# Fitting a minibinder to a DUF501 protein

The binder covers a surface of loops and helix on its target, a DUF501 domain-containing protein from Thermotogaceae. Prolines and other nonpolar residues share this surface with positively charged lysines and arginines.

Target sequence: MEGVLFEDVLIIERQIGRKPLGVRRVVLRCEHNFPVVIENECEIDGKPFPTLFWLVCPKLCREISRLEQLGWISRFEKIINEDPDFERAYIDAHLQVRELRDKVVRNEGARQILSRLGTGGIRNLRTVKCLHLHVADRLAGVKNPVGEMVLQMIDRPFCEGDRILCRELRA

Starting minibinder, 79 residues: QSYYSEESEEKVKNVLKKYGAGKDMQIIGEFIEGLFDDPDDYLEKFFEFVKETGVTVTKENANDRFLEFLDWLDEKENQ

Every structure and outcome here comes from prediction, and none from measurement. Each mutant is made from, and compared with, the best design so far, called the reference.

## Aspartate 41 to glutamate

What does a longer acid do in the binder's third helix? The predicted effect is positive, and this mutant becomes the reference. Neither side chain holds a target contact, so local chemistry does not explain the gain. The binder shifts: its Glu30 meets target Lys47, its Leu67 backbone hydrogen-bonds to target Arg116, and its Asn63 leaves target Ile113 and moves a hydrogen bond from the backbone of target Gly46 to that of Gly109.

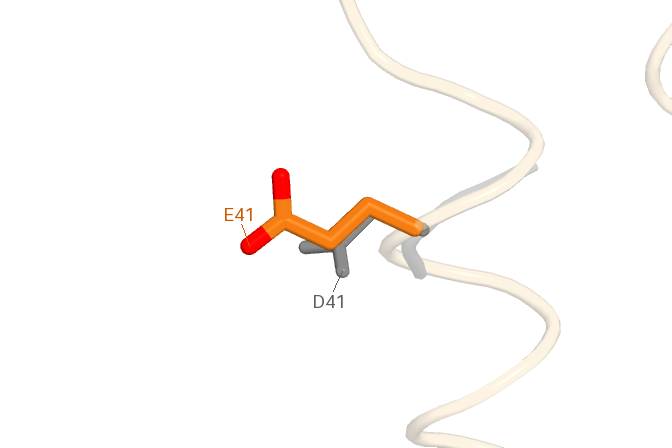
Aspartate 41 (gray) to glutamate (orange), with the old binder laid onto the new pose and no target residue (blue in close-ups) near enough to draw. Throughout, dashed lines are the polar contacts of just the one model drawn; the description keeps to bonds found in a majority of the models.

## Tyrosine 42 to arginine

Can a positive charge replace the neighboring ring? The predicted effect is strongly negative. Tyr42 grazes target Arg123, whereas arginine finds no lasting partner. The pose shifts, and binder Phe31 and Leu35 lose target Ile113 and Pro48, respectively. Losing the tyrosine may unsettle the binder, with repulsion from Arg123 perhaps adding to the cost.

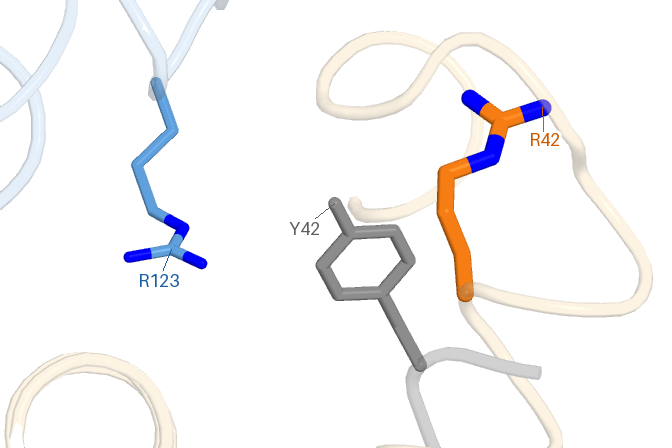
Tyrosine 42 to arginine, with target Arg123.

## Phenylalanine 36 to tyrosine

What comes of adding a hydroxyl in this binder loop? It has a negative predicted effect. A faint contact with target Gly121 disappears, although binder Leu70 gains target Arg123. These small changes do not clearly explain the result.

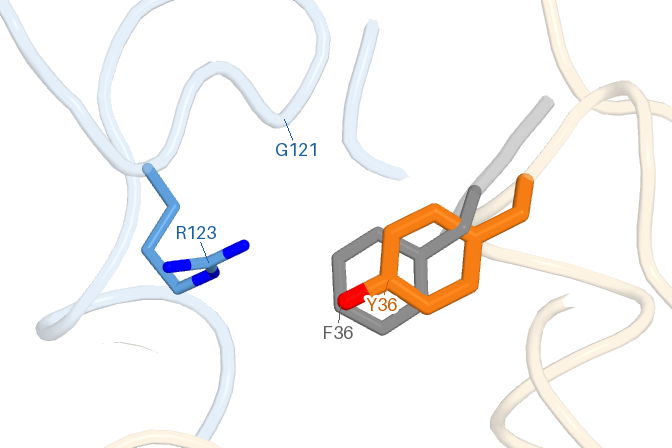
Phenylalanine 36 to tyrosine, with target Gly121 and Arg123.

## Phenylalanine 31 to tryptophan

How does a larger ring fare in the binder's second helix? The predicted effect is neutral. Both rings lie against target Lys47, Pro48 and Ile113, so the extra bulk reaches nothing new, while binder Leu35 loses target Leu117. The reference keeps phenylalanine.

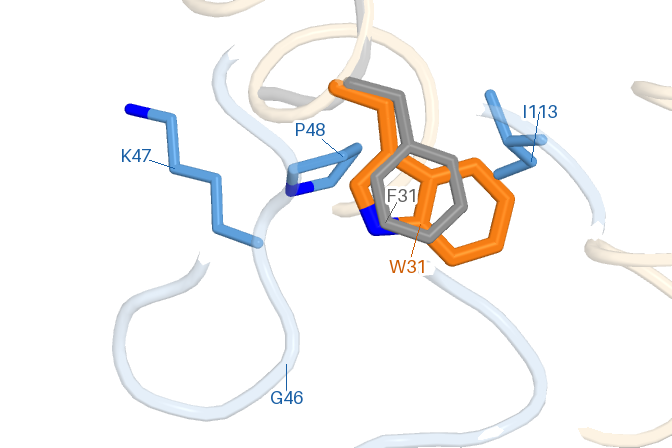
Phenylalanine 31 to tryptophan, among target Gly46, Lys47, Pro48 and Ile113.

## Leucine 73 to tyrosine

Does an aromatic side chain change matters in the binder's fourth helix? The prediction is essentially unchanged. Either residue rests against target Arg123, whose long side chain can accommodate both aliphatic and aromatic neighbors.

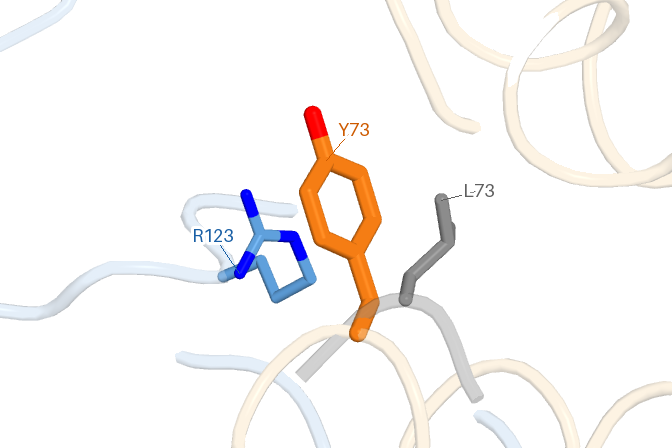
Leucine 73 to tyrosine, beside target Arg123.

## Phenylalanine 66 to asparagine

What if a ring on that helix becomes a small amide? Here the predicted effect is negative. Asparagine still touches target Ile113, but the pose shifts, separating binder Glu30 from target Lys47 and binder Leu35 from target Pro50. A polar amide probably covers isoleucine less well than a broad nonpolar ring does.

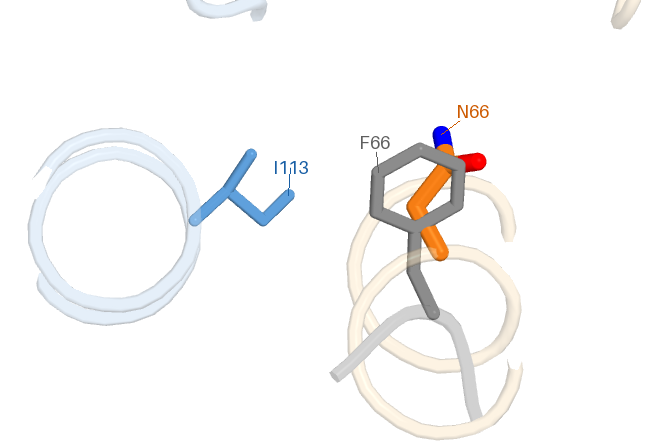
Phenylalanine 66 to asparagine, with target Ile113.

## Glycine 34 to alanine

What does an added methyl group do in the second helix? Its predicted effect is neutral. Glycine skims target Pro48, Phe49 and Pro50, while alanine settles against Lys47 and Phe49. The backbone of binder Leu67 loses its bond to target Arg116, and the closer packing brings no net gain.

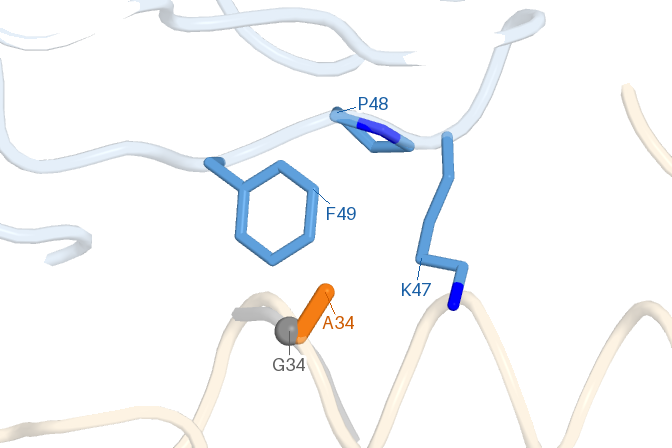
Glycine 34 to alanine, near target Lys47, Pro48 and Phe49.

## Tyrosine 42 to phenylalanine

What happens if this position keeps its ring and sheds only the hydroxyl? The predicted effect is negative. The ring still brushes target Arg123, yet the binder moves, its Glu30 leaving target Lys47 and its Leu35 leaving target Leu117. A salt bridge gained between binder Glu9 and target Arg18 does not compensate. Both substitutions here suggest that tyrosine helps maintain the pose, though its own contacts do not show how.

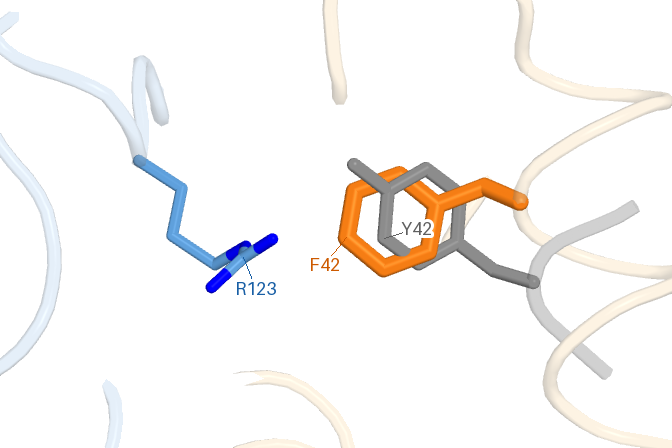
Tyrosine 42 to phenylalanine, with target Arg123.

## Tyrosine 4 to arginine

How does arginine fare in the binder's opening loop? The substitution is negative in its predicted effect. Light contacts with target Arg18, Lys47, Pro48 and Phe49 vanish, and in the shifted pose binder Phe31 loses target Ile113. These basic surroundings may disfavor another positive charge.

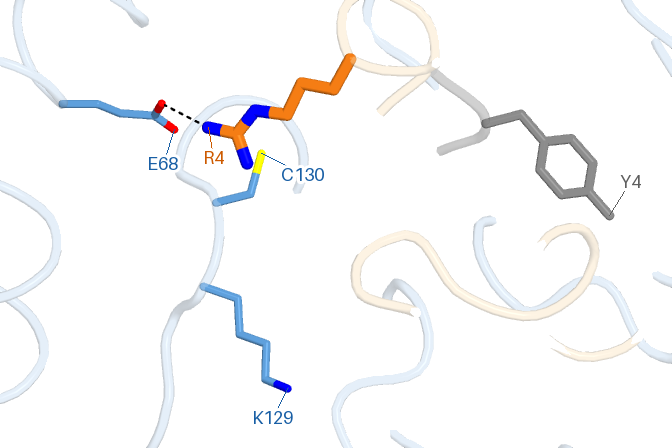
Tyrosine 4 to arginine, with the old binder laid onto the new pose, near target Glu68, Lys129 and Cys130.

## Asparagine 63 to valine

What follows when a fourth-helix amide becomes a branched hydrocarbon? The predicted effect is positive, and Val63 joins Glu41 in the reference. Asparagine touches target Gly109 and hydrogen-bonds to its backbone. Valine gives up the bond but nestles against both Gly109 and Gln112. A compact fit on this target helix may be worth more than a hydrogen bond that must compete with water.

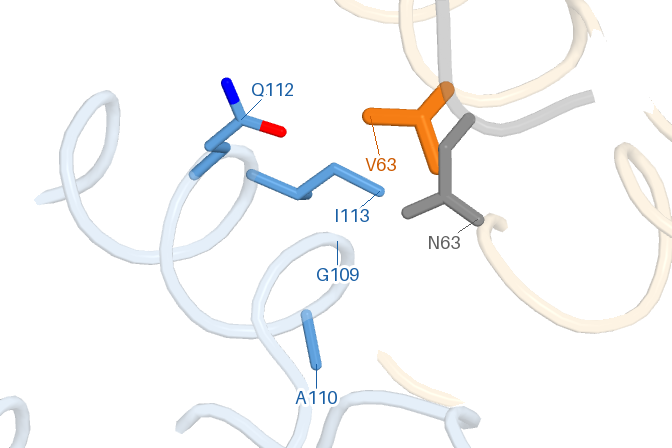
Asparagine 63 to valine, with target Gly109, Ala110, Gln112 and Ile113.

## Glutamate 30 to aspartate

Does the length of this second-helix acid matter? Shortening it has a neutral predicted effect. Both versions lean on target Lys47, so the extra reach seems unnecessary.

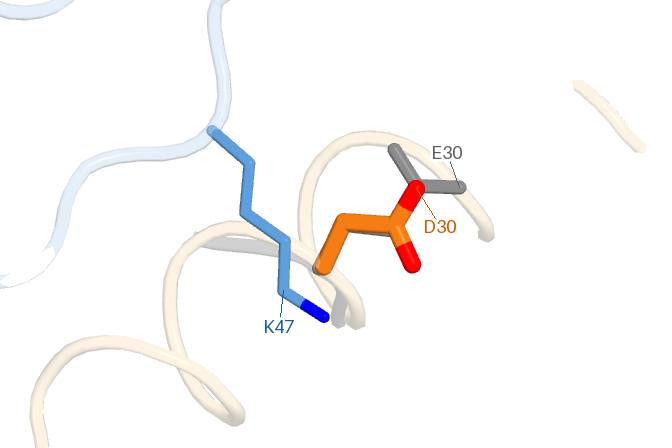
Glutamate 30 to aspartate, beside target Lys47.

## Leucine 35 to methionine

How does a longer, unbranched side chain do on the same helix? The predicted effect is negative. Methionine keeps target Pro48, Pro50 and Leu117 and adds Ile113. However, binder Asp37 loses its salt bridge to target Lys129, and the binder's Leu67 backbone loses its bond to target Arg116. The local gain appears to cost more elsewhere.

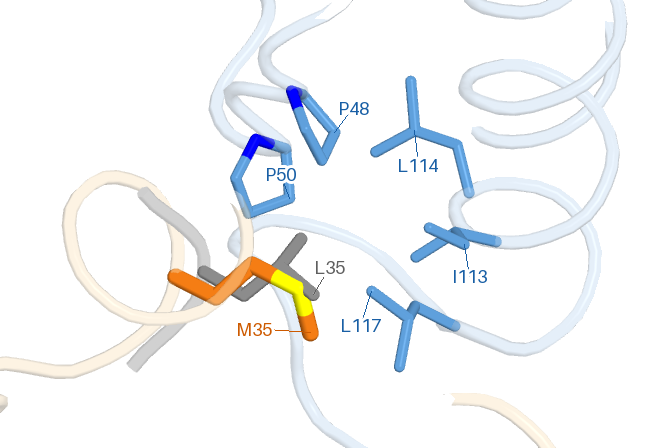
Leucine 35 to methionine, among target Pro48, Pro50, Ile113, Leu114 and Leu117.

## Glutamate 33 to valine

What does removing a nearby negative charge do? The predicted effect is neutral. Glutamate forms a salt bridge with target Lys47, while valine has no stable contact. The bridge seems dispensable, as charge pairs exposed to water often are.

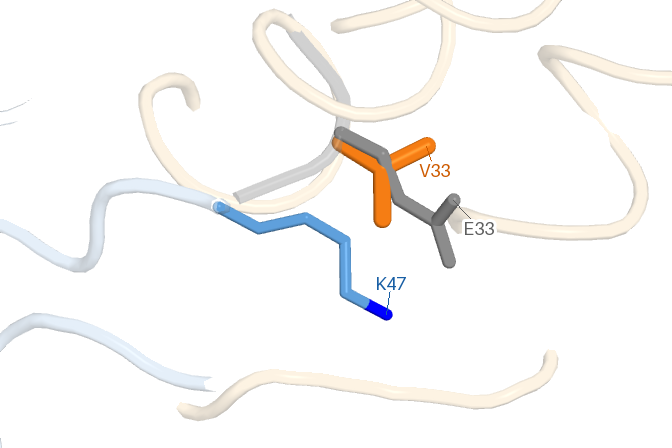
Glutamate 33 to valine, with target Lys47.

## Glutamine 1 to tryptophan

What if the binder begins with a bulky ring? The prediction stays about level. Glutamine lies against target Arg18 and Trp54, whereas tryptophan meets target Cys130 and His132. The chain end may simply trade one resting place for a comparable one.

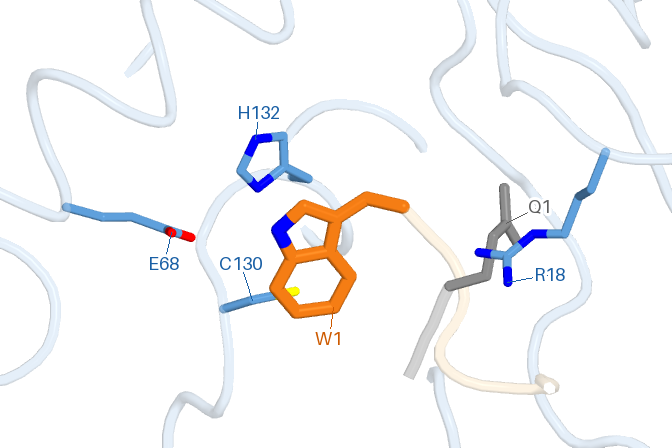
Glutamine 1 to tryptophan, with the old binder laid onto the new pose, near target Arg18, Glu68, Cys130 and His132.

## Tyrosine 3 to proline

How does the opening loop respond to a more rigid residue? The predicted effect is neutral. Tyrosine touches target Trp54 and hydrogen-bonds to Lys129; proline instead meets target Leu21 and Phe49. The new nonpolar contacts may balance those lost.

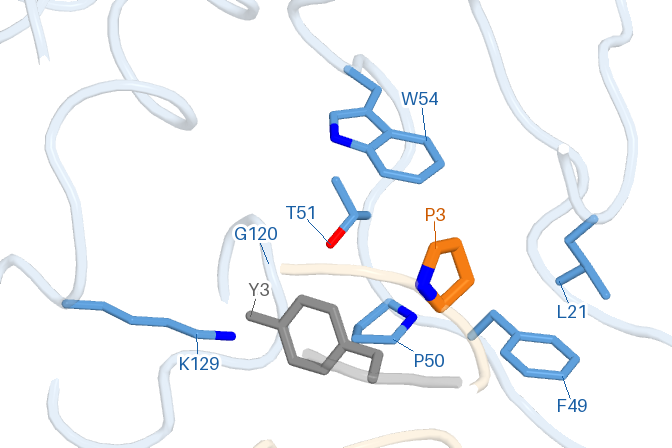
Tyrosine 3 to proline, with target residues including Leu21, Phe49, Trp54 and Lys129.

## Phenylalanine 31 to glutamate

Can an acid stand in for this second-helix ring? This mutant has a strongly negative predicted effect. Phenylalanine spans target Pro48 and Ile113, but glutamate retains only Pro48, and binder Leu35 loses target Leu117. The tolerated tryptophan also costs that Leu117 contact, so the likelier causes are the missing ring and a charge placed against nonpolar surface.

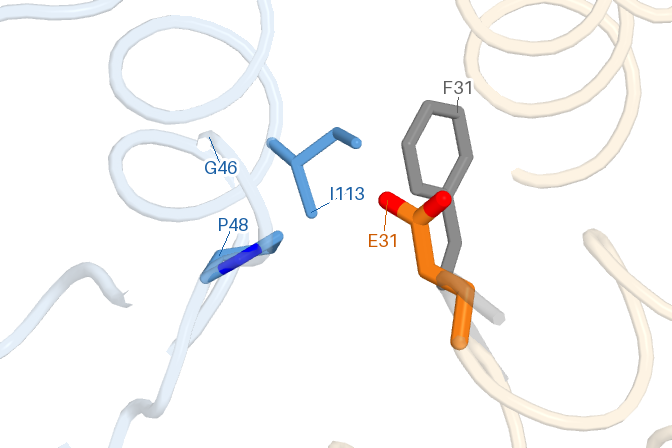
Phenylalanine 31 to glutamate, with target Gly46, Pro48 and Ile113.

## Valine 63 to histidine

How does a polar ring compare with valine? Its predicted effect is neutral, so valine stays. Histidine keeps target Gly109, trades Gln112 for Ile113 and hydrogen-bonds to the Gly46 backbone. Binder Phe31 gains target Lys47, while binder Leu35 loses target Leu117 and binder Leu67 its bond to target Arg116. Position 63 apparently need not be nonpolar if it fits well against the target helix.

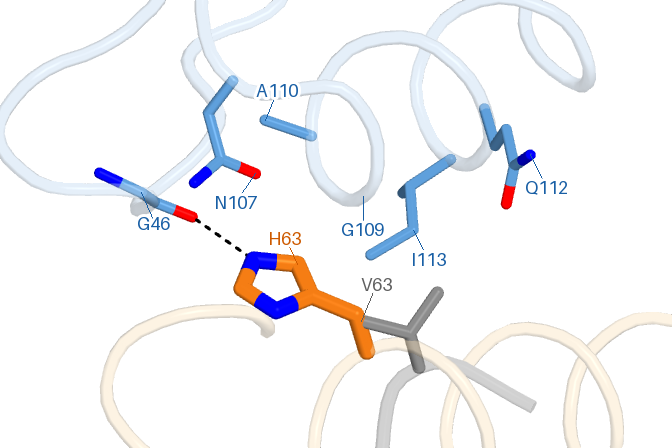
Valine 63 to histidine, with target residues including Gly46, Gly109, Gln112 and Ile113.

## Glutamate 77 to aspartate

What does a shorter acid do near the binder's C-terminus? The predicted effect is neutral. Both acids form a salt bridge with target Arg123, suggesting that this pairing tolerates either length.

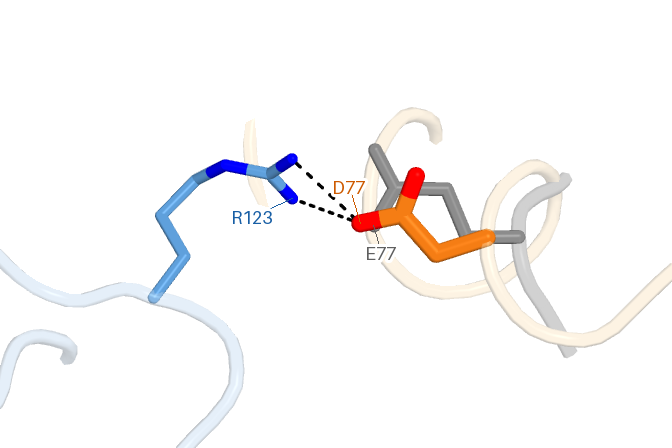
Glutamate 77 to aspartate, beside target Arg123.

## What this target wants from a binder

The best design carries aspartate 41 to glutamate and asparagine 63 to valine. Their combined predicted effect is strongly positive relative to the start, and the interface is modelled with confidence.

Final sequence: QSYYSEESEEKVKNVLKKYGAGKDMQIIGEFIEGLFDDPDEYLEKFFEFVKETGVTVTKENAVDRFLEFLDWLDEKENQ

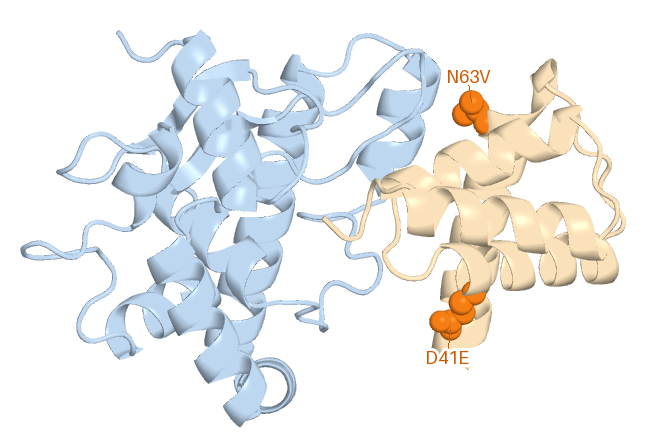
The whole final complex, with the target pale blue, the binder pale orange and the substituted side chains, Glu41 and Val63, as orange spheres.

The predictions favor a nonpolar center over target Pro48, Pro50, Ile113 and Leu117. On the binder, that means an aromatic ring at 31, leucine at 35 and phenylalanine at 66, with valine or histidine at 63 against target Gly109. They also favor binder Glu41, Tyr42, Phe36 and Tyr4 over the alternatives tried, although direct contacts explain little of this.

Around that center, binder acids meet target bases: Asp37 pairs with Lys129, Asp71 and Asp74 with Arg116, and Asp74 and Glu77 with Arg123. No substitution removes these charges, so their individual worth is untested. Binder positions 1, 3, 30, 33, 34, 73 and 77 accept the substitutions tried, without gain.

The changes to avoid, by these predictions, are above all glutamate at 31 and arginine at 42, followed by asparagine at 66, methionine at 35, arginine at 4, tyrosine at 36 and phenylalanine at 42.